Reshaping a minibinder against a transposase

Our starting design was a helical minibinder of 76 residues, modelled with its first two helices lying against a transposase, or possibly just one domain of it.

Target sequence: MNQTYIPSCLRNLPKQKAKPRKQAIKDAKAEVIDQAIQLLREELRSGKLEGMMMPYQRGYLSAISKLEVLKSEL

Starting binder sequence: MSEEEKDEEEVIKDAARVLVKLIKKVAKNPKSNKETVKLAYEIAKDILDEILKNVDSPELAQKLKDEFEKFFKEIK

Modelled complex:
């Protein structure tokens, strides 16, 4: 009775991705955190945070580290 | 004002600009809701606080806070 019917992996593909609401919220928060990190890294690459502005560079780097922890705790 | 003070002022303005840019990007994203916009605001405030730990001048620290709050109020 098991005809040449769709393999289990094909059958499961359409059902797989109604994300639970809780997971969708986590994913959206992770994206916000990643956008923040990207913006901070772009400013670090500007070169303006070197030399006498090194304390600000440390602030940016510290902020990135805290954001990575925040993302891991989602 | 000295060259160094002008450079530091520019760094501070760039920091405020980055924080406002984050909030604008999230607010413009059609997938965003009030929760993610609130998160972007809280993240921006946390970044601001982290940068302020490194500002020796109370006048410049207040200027950063004022610039961020001014731009942020214009979004709302």
């Amino acid at each position: 009775m098991n005809q040449t019917y769709i393999p289990s992996c094909l059958r499961n593909l359409p059902k797989q991705k109604a994300k639970p609401r809780k997971q969708a919220i986590k994913d959206a928060k992770a994206e916000v955190i990643d956008q923040a990190i990207q913006l901070l890294r772009e400013e670090l690459r500007s070169g303006k945070l070197e030399g006498m502005m090194m304390p600000y560079q440390r602030g940016y780097l510290s902020a990135i580290s805290k954001l990575e922890v925040l993302k891991s705790e989602l | 004002m000295s060259e160094e003070e002008k450079d530091e002022e520019e760094v501070i303005k760039d920091a405020a600009r980055v924080l406002v840019k984050l909030i604008k990007k999230v607010a413009k994203n059609p997938k965003s809701n009030k929760e993610t916009v609130k998160l972007a605001y809280e993240i921006a405030k946390d970044i601001l606080d982290e940068i302020l730990k490194n500002v020796d001048s109370p006048e410049l620290a207040q200027k950063l806070k004022d610039e961020f709050e001014k731009f942020f109020k214009e979004i709302k």

On the binder's first helix, E8, V11 and I12 gathered around target Y56, D14 paired with target K48, and V18, K21 and L22 lay against target L39. On its second helix, I43 and I47 met hydrophobic target residues including L67, while E50 reached target S62 and K66.

Every structure and binding outcome here came from computation, not experiment. Each trial made one substitution in the binder and compared it with the baseline, meaning the best design up to that point.

1. Against the baseline, E8D lowered predicted affinity for the target. Like glutamate, the aspartate on the first helix packed against target M53 and Y56 and hydrogen-bonded to Y56. Farther away, binder I51 moved from target Y56 to G59. The shorter side chain may have held its partners at a less comfortable distance, but the contacts offered no clear explanation. We kept E8.

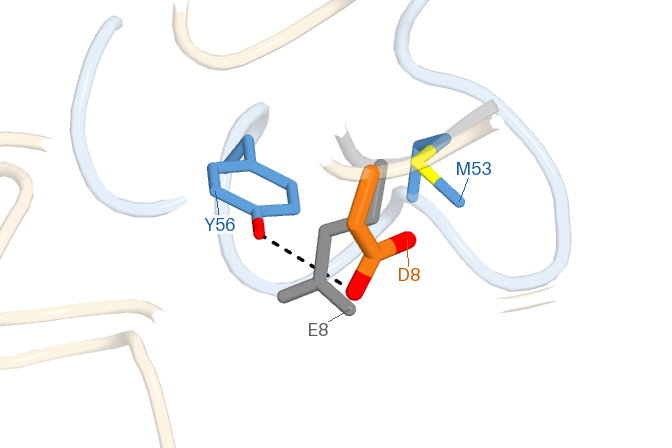
Binder substitution E8D beside target M53 and Y56, with the old side chain in gray, the new one in orange and target residues in blue. The close-ups each come from a single predicted structure, whose polar contacts are dashed; some don't hold up in repeat predictions, and the text doesn't count them.

2. With E8L, the binder's predicted affinity fell sharply. Leucine still touched target Y56, but it had no polar group for the hydrogen bond and also lost target M53. Taken with the aspartate result, this suggested that both glutamate's reach and its polar tip mattered, and E8 stayed.

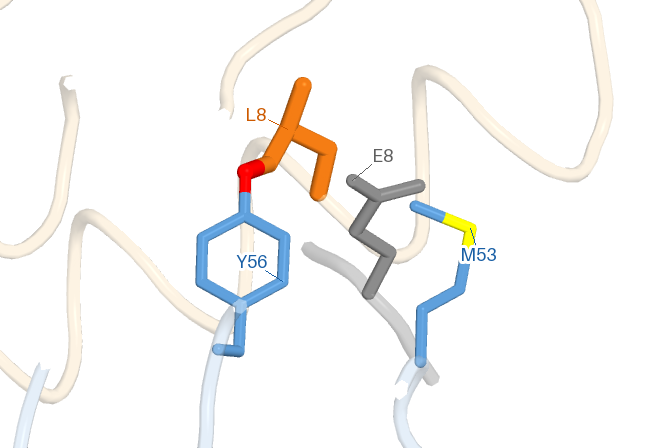
E8L with target M53 and Y56.

3. V11D in the binder greatly weakened predicted binding. One turn along the same helix, valine had nestled among target L49, M53 and Y56. Aspartate held on to Y56 and picked up M52, but let go of the other two. A charge was probably costly in such greasy surroundings, where it would have to shed water. We kept valine.

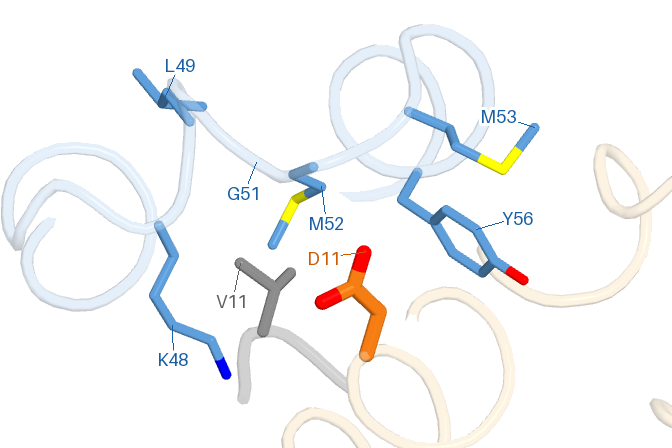
V11D with target L49, M52, M53 and Y56.

4. On a first look at the prediction, D14E seemed to hurt binding badly. Aspartate had formed a salt bridge with target K48 while sitting near the negative charge of target E43. Glutamate preserved that bridge but now pressed against E43. The extra carbon may have pushed two like charges too close together, and D14 remained.

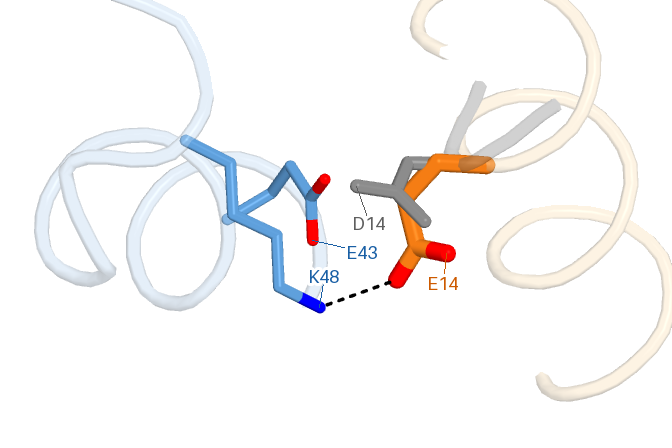
D14E with target E43 and K48.

5. For K21S, predicted binding held steady against the baseline. Lysine, late in the first helix, had rested on target L39, whereas the short serine made no lasting contact. That touch apparently contributed little, perhaps because binder V18 and L22 also covered L39. With nothing gained, we left lysine in place.

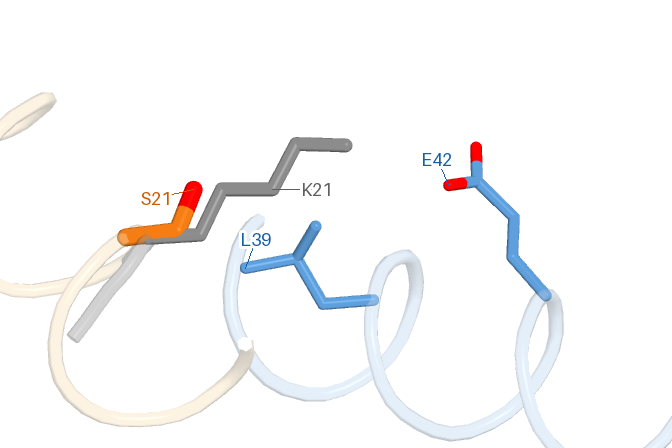
K21S with target L39 and E42.

6. Versus the baseline, the E35K variant was predicted to be about as good a binder. Glutamate on the second helix had only grazed target I25 and K29, and lysine found no steady partner. The tolerance of a reversed charge suggested a peripheral position in this design. The baseline was unchanged.

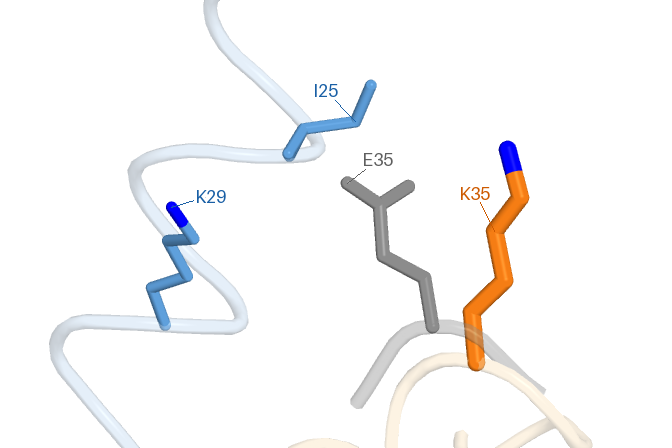
E35K with target I25 and K29.

7. Against the baseline, N54Y raised predicted affinity. At the end of the second helix, asparagine had touched only target P55, while tyrosine lay across target R58, G59 and S62. Glycine leaves an open patch on a helix, which a flat ring can plausibly cover.

Other contacts shifted too. Binder L22 and I43 gained target V32, and binder E35 formed a salt bridge with target R21, while binder I43, I47 and I51 lost target I33, A63 and Y56, respectively. The benefit may therefore have extended beyond the ring itself. This design became the baseline.

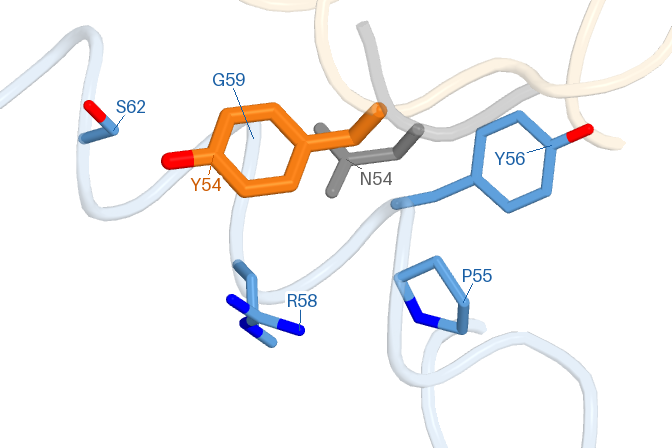
N54Y with target P55, R58, G59 and S62.

8. With D14L, predicted affinity dropped steeply. Leucine removed the like-charge encounter with target E43, but could only lean on target K48 where aspartate had formed a salt bridge. Nearby, binder E8 lost its hydrogen bond to target Y56, and binder V11 lost target L49. Since glutamate had also fared poorly, the position seemed to need a side chain both acidic and short. We kept D14.

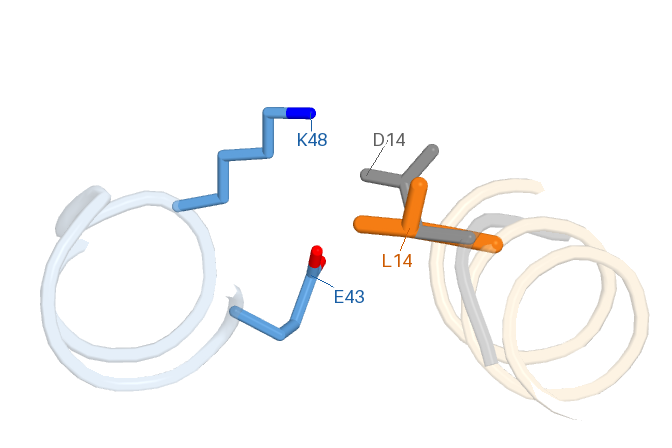
D14L with target E43 and K48.

9. E50K in the binder severely weakened predicted binding. On the second helix, glutamate had hydrogen-bonded to target S62, formed a salt bridge with K66, and packed against both and A63. The lysine variant could not be placed reliably on the target, so we had no new contacts to read. Repulsion from target K66 was a reasonable guess, and E50 stayed.

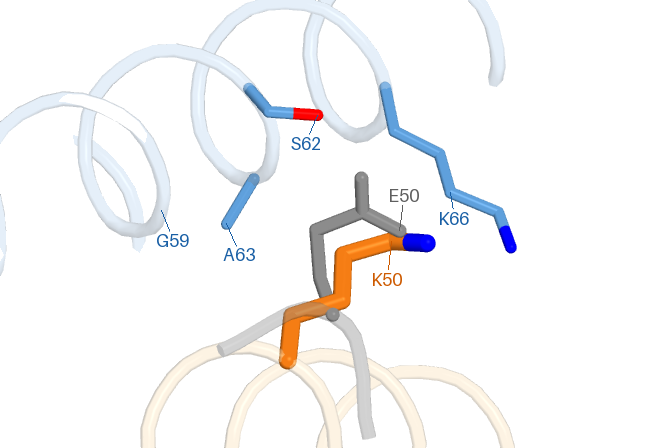
E50K with target S62, A63 and K66.

10. Going by the prediction, E50Q seemed to do binding serious harm. Glutamine is nearly the same shape as glutamate, and it retained the hydrogen bond to target S62 and the packing on A63 and K66. Being neutral, it lost the salt bridge. Contacts also shifted around target V32, but the simplest inference was that the negative charge mattered. We retained glutamate.

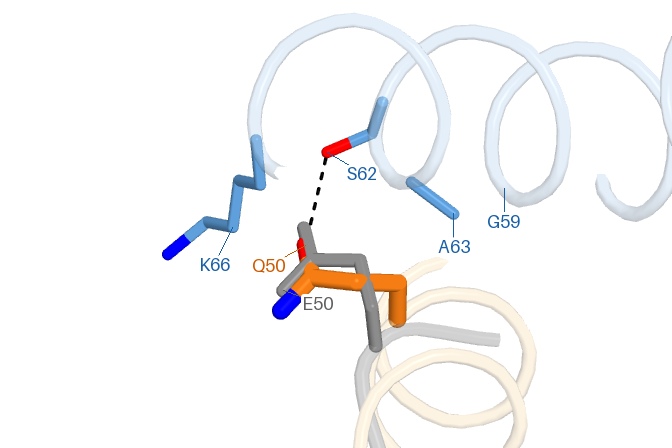
E50Q with target S62, A63 and K66.

11. For V11Y, predicted binding deteriorated relative to the baseline. Tyrosine left valine's partners L49 and M53 on the target and lay against Y56 and Y60 instead. The backbone of binder A15 gained a hydrogen bond to target Y60, but binder E8 lost both target M53 and its bond to Y56. The ring was probably too bulky for valine's niche, so V11 stayed.

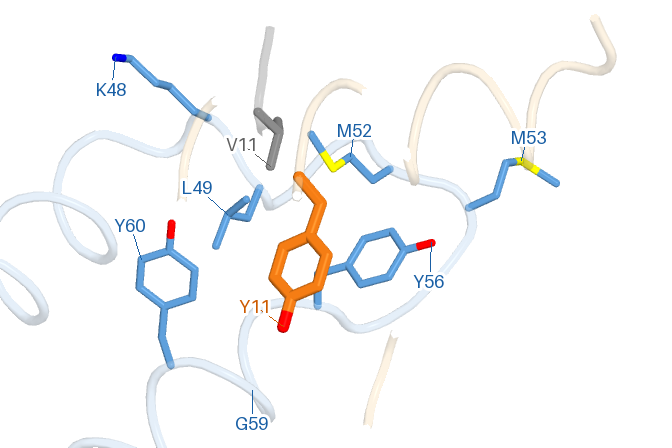
V11Y with target L49, M53, Y56 and Y60.

12. Versus the baseline, the I43R variant was predicted to be a far weaker binder. Isoleucine, midway along the second helix, had rested on target V32, and in the starting design on target I33, L67 and L70. Arginine yielded no trustworthy model of the complex. A long, charged side chain presumably suited this hydrophobic surface poorly, and we kept I43.

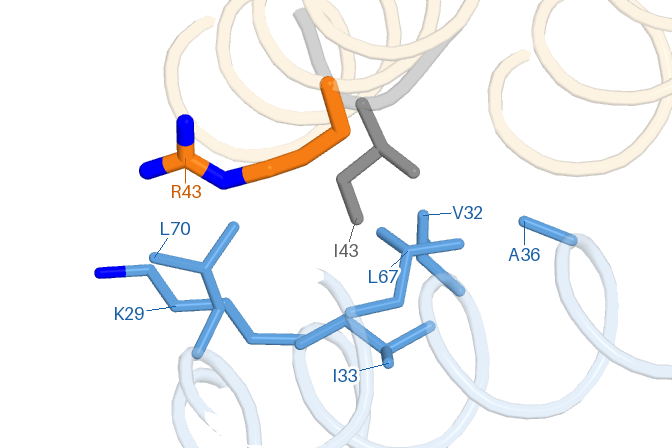
I43R with target V32, I33, L67 and L70.

13. Against the baseline, V18G lowered predicted affinity by a wide margin. Valine had packed against target L39 and E43, whereas glycine scarcely reached L39. Contacts also rearranged near the start of the helix, where binder E8 and V11 traded target M53 for M52. Glycine removes packing surface and tends to loosen helices, and either could have contributed. V18 remained.

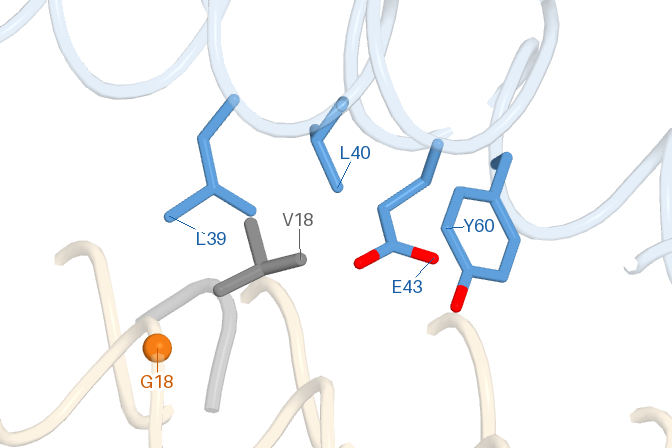
V18G with target L39 and E43.

14. With A15T, the binder's predicted affinity rose. Alanine on the first helix had simply packed against target Y60. Threonine preserved that packing and added a hydrogen bond to the same residue. Its methyl and hydroxyl groups suit a tyrosine, which offers both a ring and a polar tip, and the new bond probably accounted for the gain. We carried T15 forward with Y54 as the new baseline.

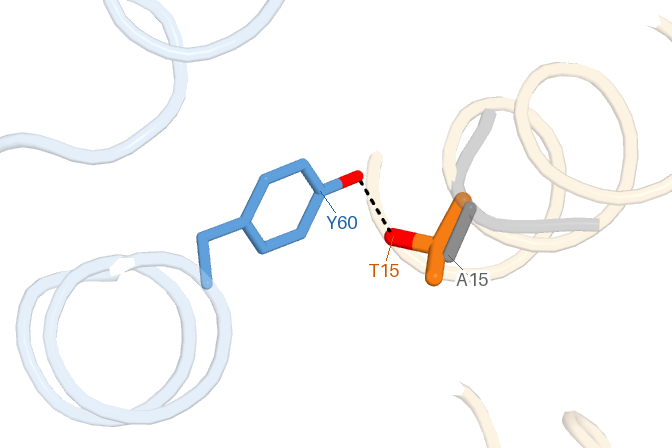
A15T with target Y60.

15. L60M in the binder left predicted binding essentially as it was. This position lay on the third helix, where leucine and methionine alike only brushed target Y56. Exchanging similar hydrophobic side chains at the fringe apparently made little difference, and we did not adopt it.

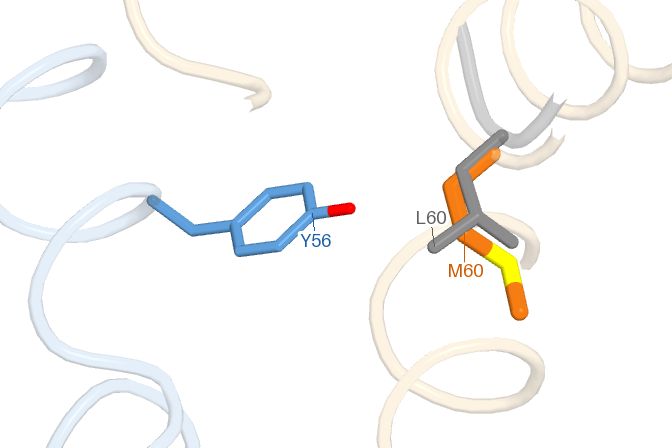
L60M with target Y56.

16. At first glance, E50F seemed to hurt predicted binding a great deal. Phenylalanine packed on the same target residues as glutamate, S62, A63 and K66, but offered neither the hydrogen bond nor the salt bridge. Binder L22 and I43 also lost target V32. As with lysine and glutamine, the missing negative charge was the likely problem. E50 stayed.

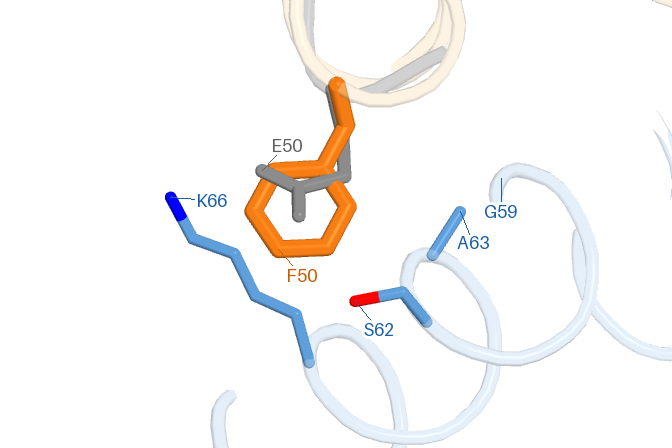
E50F with target S62, A63 and K66.

17. For T36K, predicted binding stayed level with the baseline. Early in the second helix, threonine had made only glancing contact with target A28 and V32. Lysine packed on both and formed a salt bridge with target E31, although binder V26 lost target V32. That loss may have offset the gains, or an exposed salt bridge may have been worth little. We kept threonine.

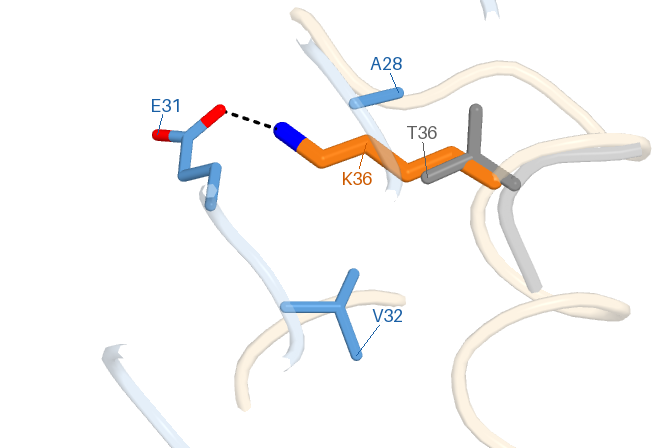
T36K with target A28, E31 and V32.

18. Versus the baseline, the V11A variant was predicted to be the weaker binder. Alanine retained target M53 but no longer reached L49 or Y56. It probably underfilled the space, and alongside aspartate and tyrosine it pointed to a need for a hydrophobic side chain of about valine's size. V11 remained.

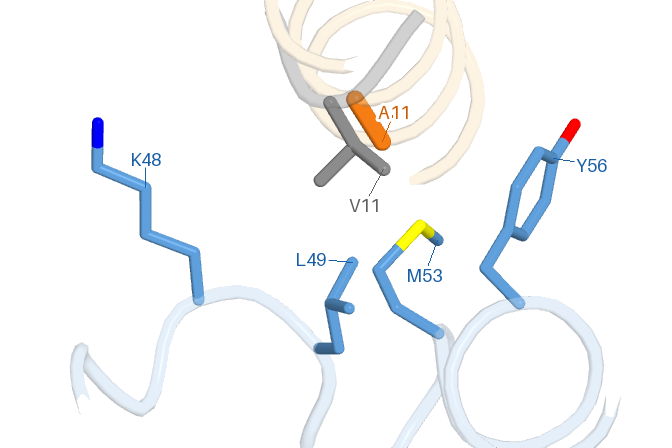
V11A with target L49, M53 and Y56.

The best design overall carried N54Y and A15T. It was predicted to bind far better than the starting design, with a confidently modelled interface in which binder Y54 also hydrogen-bonded to target S62.

Final binder sequence: MSEEEKDEEEVIKDTARVLVKLIKKVAKNPKSNKETVKLAYEIAKDILDEILKYVDSPELAQKLKDEFEKFFKEIK

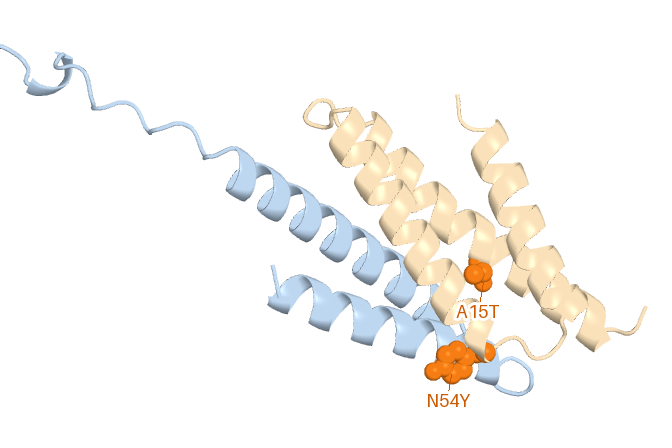
The final complex, with the target in pale blue, the binder in pale orange and the side chains that differ from the start as orange spheres.

So what did this target want from a binder? On the first helix, the predictions favored glutamate at position 8, hydrogen-bonded to target Y56, and a compact hydrophobic side chain at 11, among target L49, M53 and Y56. They favored a short acid at 14 for target K48, threonine at 15 for target Y60, and valine at 18 against target L39.

On the second helix, they favored a hydrophobic residue at 43 near target V32, glutamate at 50 for target S62 and K66, and tyrosine at 54 across target R58, G59 and S62. Binder positions 21, 35, 36 and 60 each tolerated the one substitution tried, without a predicted gain.

The predictions argued against putting charge into the hydrophobic contacts at binder positions 11 and 43, removing the acids at 8, 14 or 50, and changing the length of those at 8 and 14. They also disfavored a much larger or smaller side chain at 11, and glycine at 18.